User: The target is a cyclophilin TM1367-like domain-containing protein from Chloroflexota.

Target sequence: MTTIRIQIDEIEIYGTLDDSDTANAVVSVFPFSSSFNTWGDEIYFPIPIELDITNGQEVVLEGDIAYWPPGNALCIFYGQTPASRDGEIRAASEVSVIGSIQGDIQVLKSVNKRATINIELS

Starting nanobody, numbered sequentially: QVQLQESGGGLVQPGGSLRLSCAASGRTDGAEEMSWFRQAPGKEREFVATAFKDESNKFYADSVQGRFTVSRDNAKNTVYLQMNSLKPEDTAVYYCAIEDDDGYGPEYGYWGQGTQVTVSS

Computed backbone of the complex, before any changes:
């Protein structure tokens, strides 16, 4: 398990990544800074790795951190997306869930979309 | 005030194609996301596709991946949905939506009236 610190403007939150090959590849790009996009209650941004899908799933949990191969993107889910239905949180297509946010995920609902996301090992 | 108008729906046989359009009018500066949804009779509205202002990014529901293509003409503030290899399961009213520019978060504040697509033999 790897602990990461995520900072967007004054918002600071922590997450844990598992020991999967996907998670380890993602960790290798940190520290990382990027602009980001939102898609409903999902933050996503491209990262400089290309991996195949592993243990793919569309239904995710609030707080999940996932890798999305079509965009080579890291995703953070903090609520409903446009694809969500039946009370489930859904990605647009299959993602590899590699970790989760610890603490109050709801702070992400107020992020400034023009800010920079910064991620580093804690 | 933003208004959205879908067009291009109709009746088509299985395996056929249709191209939907959605033109946005009113204040249209800077809409980052334009999306297609659909609602079949007796079902909840479901996501179909999203086109972003940066056309290198596109999202598709698994059920339409490889068959539908979303695209966007930023000069006309119009989003398109090219639907190929249509199946009876694609029968629905198709809606376009854009993000509400007054807030942060996931809400699509503006929706069109919808256009009917019927796929039947």
């Amino acid at each position: 398990m790897t602990t990461i610190r995520i900072q967007i403007d004054e918002i600071e939150i922590y997450g844990t990544l598992d020991d999967s090959d996907t998670a380890n590849a993602v960790v290798s790009v940190f520290p990382f800074s990027s602009s980001f996009n939102t898609w409903g209650d999902e933050i996503y941004f491209p990262i400089p790795i290309e991996l195949d899908i592993t243990n793919g799933q569309e239904v995710v949990l609030e707080g999940d951190i996932a890798y999305w191969p079509p965009g080579n993107a890291l995703c953070i889910f903090y609520g409903q997306t446009p694809a969500s239905r039946d009370g489930e949180i859904r990605a647009a297509s299959e993602v590899s869930v590699i970790g989760s946010i610890q603490g109050d995920i709801q702070v992400l609902k107020s992020v400034n979309k023009r800010a920079t996301i910064n991620i580093e090992l804690s | 005030q933003v208004q959205l108008q879908e067009s291009g729906g109709g009746l088509v046989q299985p395996g056929g194609s249709l191209r939907l359009s959605c033109a946005a009018s009113g204040r249209t500066d800077g809409a980052e996301e334009m999306s297609w949804f659909r609602q079949a009779p007796g079902k909840e509205r479901e996501f179909v596709a999203t086109a972003f202002k940066d056309e290198s990014n596109k999202f598709y529901a698994d059920s339409v991946q490889g068959r539908f293509t979303v695209s966007r003409d930023n000069a006309k503030n119009t989003v398109y949905l090219q639907m190929n290899s249509l199946k009876p399961e694609d029968t629905a009213v198709y809606y376009c939506a854009i993000e509400d520019d007054d807030g942060y978060g996931p809400e699509y504040g503006y929706w069109g009236q919808g256009t009917q697509v019927t796929v039947s033999s």

All structures and binding outcomes here are computed, not measured.

Could F59I give the binder a tighter predicted hold on the target?

Expert: Yes, a far tighter one. The starting nanobody has no reliable pose, whereas Ile59 in CDR2 settles against the target's Trp39 and Tyr44. A compact, branched side chain probably fits these rings better than phenylalanine. This mutant becomes the working design.

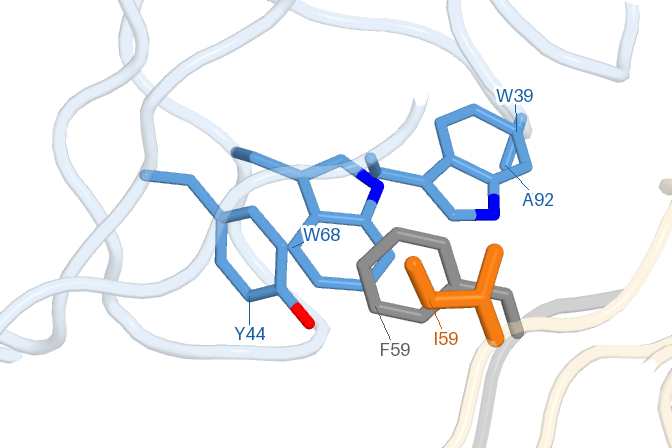
F59I beside target Trp39, Tyr44, Trp68 and Ala92, with the old side chain gray, the new one orange and target residues blue. Only one of the repeated predictions is pictured each time, with dashes for its possible hydrogen bonds; the text follows the consensus of the predictions, so the two can differ.

User: Is E33Y a weaker or stronger partner in the model?

Expert: Stronger, it appears, so we keep it. In CDR1, Glu33 rests against target Trp39. Tyr33 does too, but also reaches Pro82 and hydrogen-bonds to the Gly40 backbone, suiting a largely nonpolar patch with a polar edge. The binder's Phe52 also meets Trp39, although its Glu99 loses a salt bridge to target Lys113.

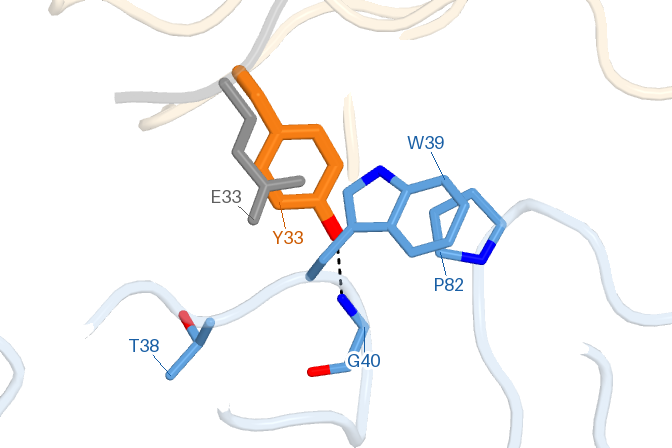
E33Y with target Thr38, Trp39, Gly40 and Pro82.

User: What verdict would you give Y33I?

Expert: Unfavourable; predicted binding goes down. Ile33 only grazes target Thr38 and Trp39, giving up the Pro82 contact and the Gly40 hydrogen bond. Being hydrophobic is apparently not enough here, and Tyr33 stays.

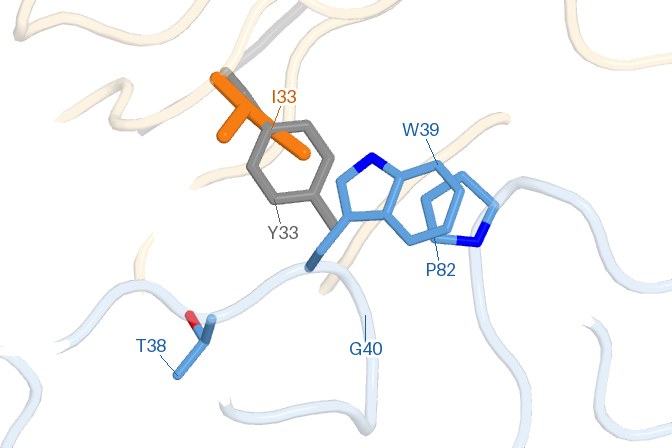
Y33I with target Thr38, Trp39, Gly40 and Pro82.

User: Would N57D/P106G/Y108F be a stronger or weaker candidate?

Expert: Stronger, the prediction suggests, and all three changes carry forward. Like Asn57, Asp57 hydrogen-bonds to target Tyr44; it also leans on that ring but drops the bond to Asn37. In CDR3, Gly106 skims the target around Gly40 and Gln80, where Pro106 made no lasting contact, and Phe108 preserves the packing on Pro82. The binder's Phe52 gains target Asn37, while its Phe37 leaves Pro82. Glycine may let the loop lie closer, but no single change can take the credit.

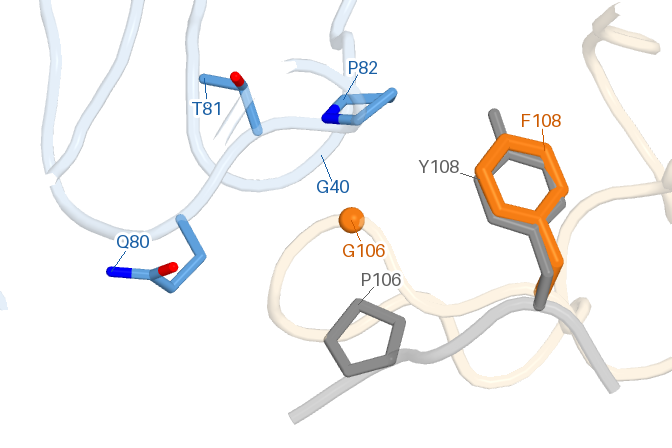
P106G/Y108F near target Gly40, Gln80, Thr81 and Pro82, with the old binder laid onto the new pose.

User: Does T50I/F52L/D57Y/I59L cost us any predicted binding?

Expert: Yes, a great deal, and no trustworthy pose remains. In the working design these CDR2 residues cover target Asn37, Trp39, Tyr44 and Trp68, with hydrogen bonds from Thr50 to Trp39 and Asp57 to Tyr44. Both polar partners and the neighbouring shapes change together, so the cause is unresolved.

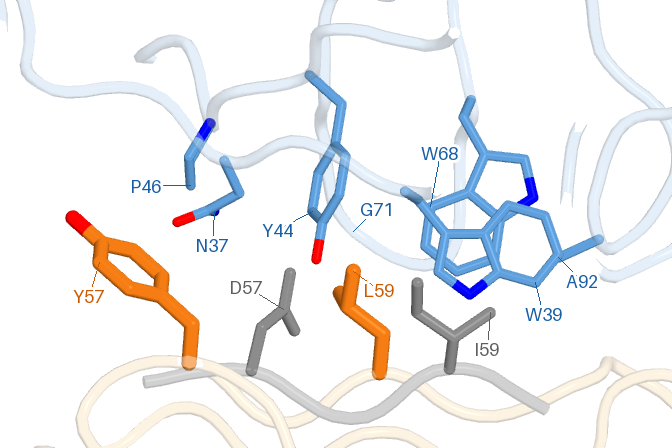
I59L/D57Y amid target Asn37, Trp39, Tyr44 and Trp68.

User: Relative to the working design, is F52W/Y104F/G105L/G106P modelled as tighter or looser?

Expert: Looser. Trp52 adds target Thr38 to the contacts of Phe52, while Phe104 loses a faint touch on Asp41. Leu105 trades a backbone hydrogen bond to Asp41 for packing on Gln80 and Thr81. Pro106 and the binder's Phe37 meet target Pro82, but Phe108 leaves it. Replacing both glycines may constrain CDR3 awkwardly, though that effect is not isolated.

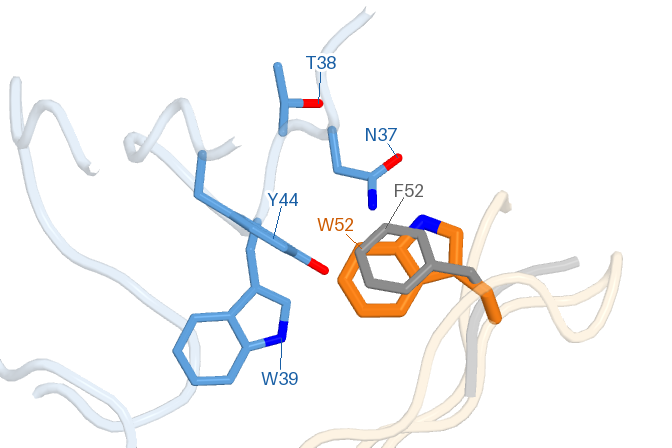
F52W with target Asn37, Thr38, Trp39 and Tyr44.

User: Could D57I tighten the predicted hold?

Expert: No, it is far looser, and the pose becomes uncertain. Isoleucine cannot make the hydrogen bond that Asp57 forms with target Tyr44, which suggests this position needs a polar group.

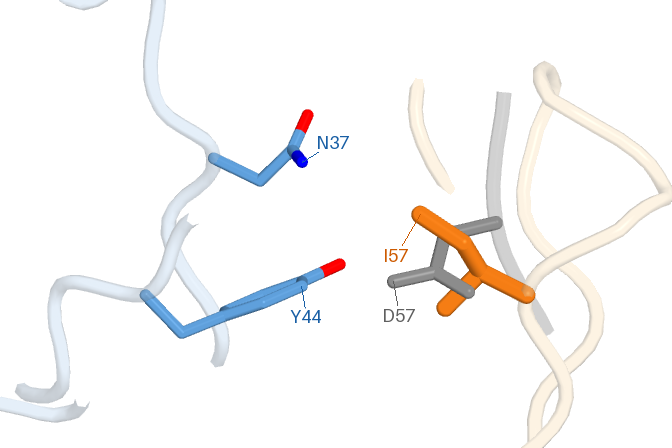
D57I with target Asn37 and Tyr44.

User: Is T50F a weaker or stronger partner?

Expert: Much weaker in the prediction, with no dependable pose. The binder's Thr50 both nestles against target Trp39 and hydrogen-bonds to it. Phenylalanine removes the hydroxyl and probably crowds the site.

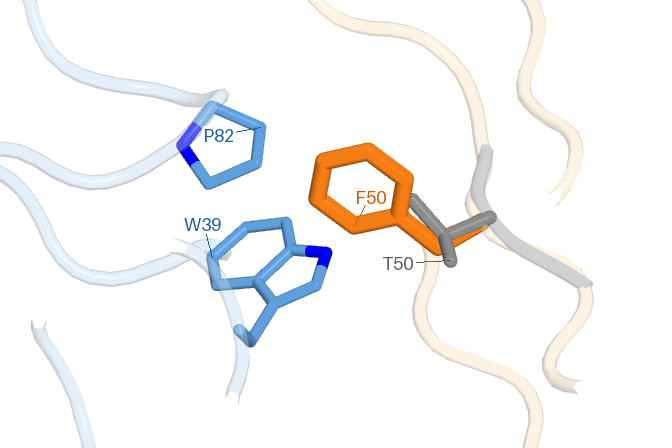
T50F near target Trp39 and Pro82, with the mutant laid onto the earlier pose.

User: What is the verdict on G30N/E32D/D101E/Y104S?

Expert: Favourable; computed binding goes up, and this becomes the working design. In CDR1, Asp32 forms a salt bridge with target Lys113, which Glu32 hardly reached. Binder positions 30 and 101 make no stable contact before or after, and Ser104 brushes target Asp41 as Tyr104 did. The binder's Phe37 also returns to Pro82. The salt bridge is a plausible contributor, but it is not tested alone.

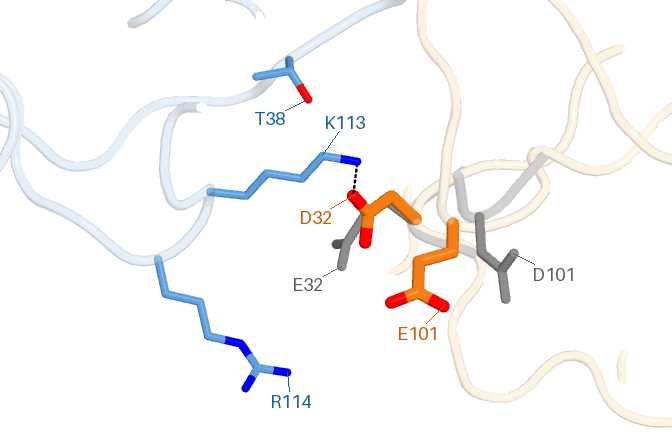
E32D/D101E near target Thr38, Lys113 and Arg114.

User: Would E99F be a stronger or weaker candidate?

Expert: Weaker, going by the model. In the working design, Glu99 of CDR3 again pairs with target Lys113, whereas uncharged Phe99 finds no lasting partner. Backbone hydrogen bonds from binder Gly105 to target Asp41 and from Gly106 to Gln80 also vanish, so the salt bridge may help position the loop.

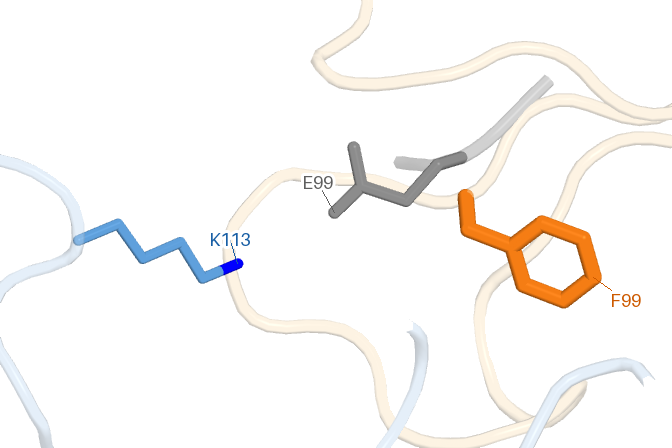
E99F with target Lys113.

User: Does Y33E cost us anything?

Expert: Yes, much predicted binding is lost. Glu33 still touches target Trp39 but gives up Pro82 and the Gly40 hydrogen bond. The binder's Gly105 and Gly106 lose their backbone bonds too, hinting that the tyrosine helps seat CDR3.

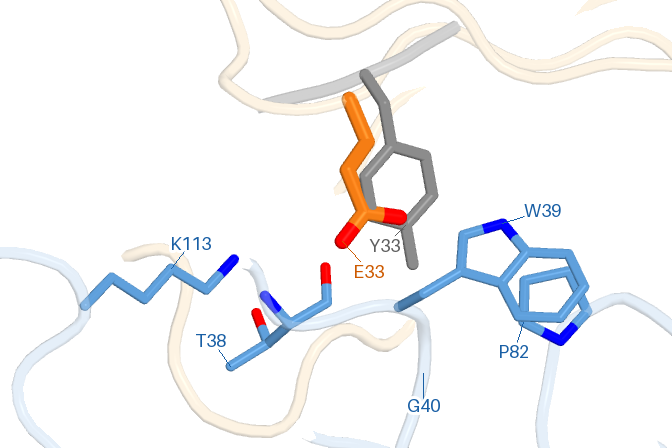
Y33E with target Thr38, Trp39, Gly40, Pro82 and Lys113.

User: Is D57V/E99Q/G105Y tighter or looser than the working design?

Expert: Far looser, as modelled. Asp57 now hydrogen-bonds to both target Asn37 and Tyr44, and Val57 exchanges those bonds for packing on Tyr44 and Trp68. Gln99 loses the Lys113 salt bridge, and Tyr105 loses the backbone bond to Asp41. Binder Tyr33 also leaves target Pro82, and Gly106 releases Gln80. The new packing apparently cannot offset these losses.

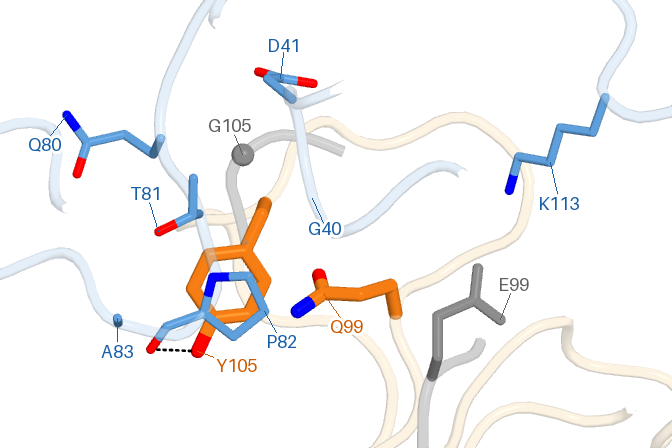
G105Y/E99Q near target Gly40, Asp41, Gln80, Pro82 and Lys113.

User: Could Y33G/S104G/G105L give a tighter hold?

Expert: No, the expected hold is much looser. Gly33 loses all the tyrosine's contacts, Gly104 still only skims target Asp41, and Leu105 swaps the Asp41 bond for packing on Thr81 and Pro82. Binder Glu99 gains a bond to the target's Gly40 backbone, but Asp32 loses Lys113, Asp57 its bond to Tyr44, and Ile59 its contact with Trp68. Such scattered losses suggest the whole binder shifts.

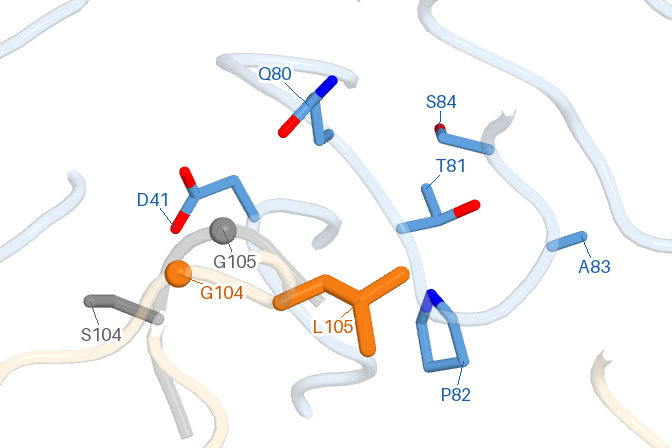
G105L/S104G near target Asp41, Gln80, Thr81 and Pro82.

User: Is G106D a weaker or stronger partner?

Expert: Weaker, the model indicates. Gly106 bonds backbone to backbone with target Gln80, while Asp106 makes no persistent contact, and binder Gly105 loses its bond to Asp41. The loop may need glycine's flexibility, or the added charge may sit poorly near acidic Asp41.

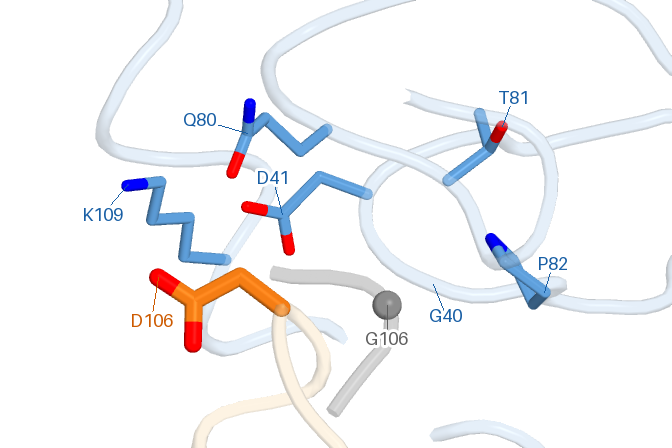
G106D near target Gly40, Asp41, Gln80 and Pro82.

User: What verdict would you give Y33F/D57N/S104F?

Expert: Very unfavourable; predicted binding drops sharply. Phe33 keeps the packing on target Trp39 and Pro82 but lacks the hydroxyl to bond with Gly40. Asn57 retains the bonds to Asn37 and Tyr44, and Phe104 loses a slight touch on Asp41. The missing hydroxyl may matter, but the contacts do not fully explain so large a drop.

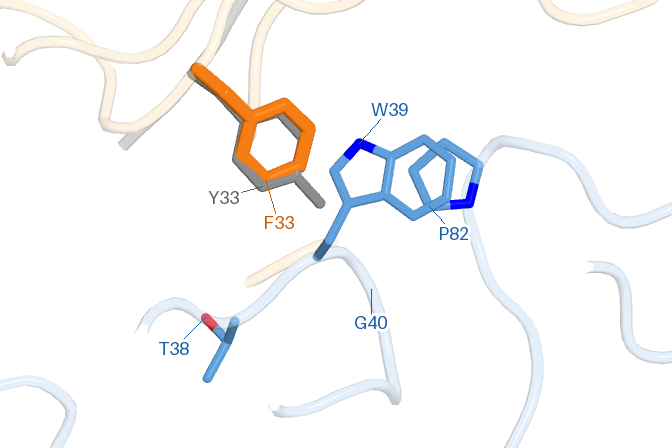
Y33F with target Thr38, Trp39, Gly40 and Pro82.

User: Which design is best overall, and what does this target want?

Expert: The best carries G30N/E32D/Y33 from E33Y's tyrosine onward through the retained mutants; its full set of changes is G30N/E32D/E33Y/N57D/F59I/D101E/Y104S/P106G/Y108F. It has a confidently modelled interface and far better predicted binding than the start.

Final sequence: QVQLQESGGGLVQPGGSLRLSCAASGRTDNADYMSWFRQAPGKEREFVATAFKDESDKIYADSVQGRFTVSRDNAKNTVYLQMNSLKPEDTAVYYCAIEDEDGSGGEFGYWGQGTQVTVSS

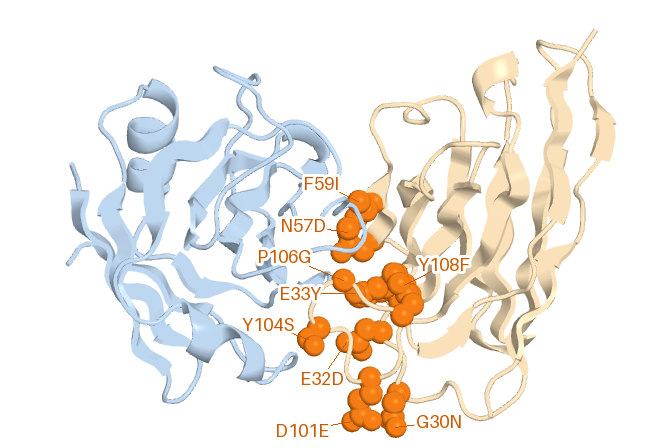
The final complex, with the target pale blue, the binder pale orange and side chains that differ from the start as orange spheres.

The predictions favour close-fitting cover for the target's Trp39, Tyr44 and Pro82. On the binder, that means tyrosine at 33 for its ring and hydroxyl, small polar threonine at 50, and isoleucine at 59, supported by Phe52, Phe108 and framework Phe37 and Phe47.

Around this core, they favour a short hydrogen-bonding side chain such as aspartate at 57 for target Asn37 and Tyr44, and acids at 32 and 99 for Lys113. Glycines at 105 and 106 appear to let the CDR3 backbone meet target Asp41 and Gln80.

They argue against replacing Tyr33, adding bulk at 50, putting hydrophobic residues at 57 or 99, and adding side chains to the glycine pair. Extra packing tends not to compensate when it displaces a hydrogen bond.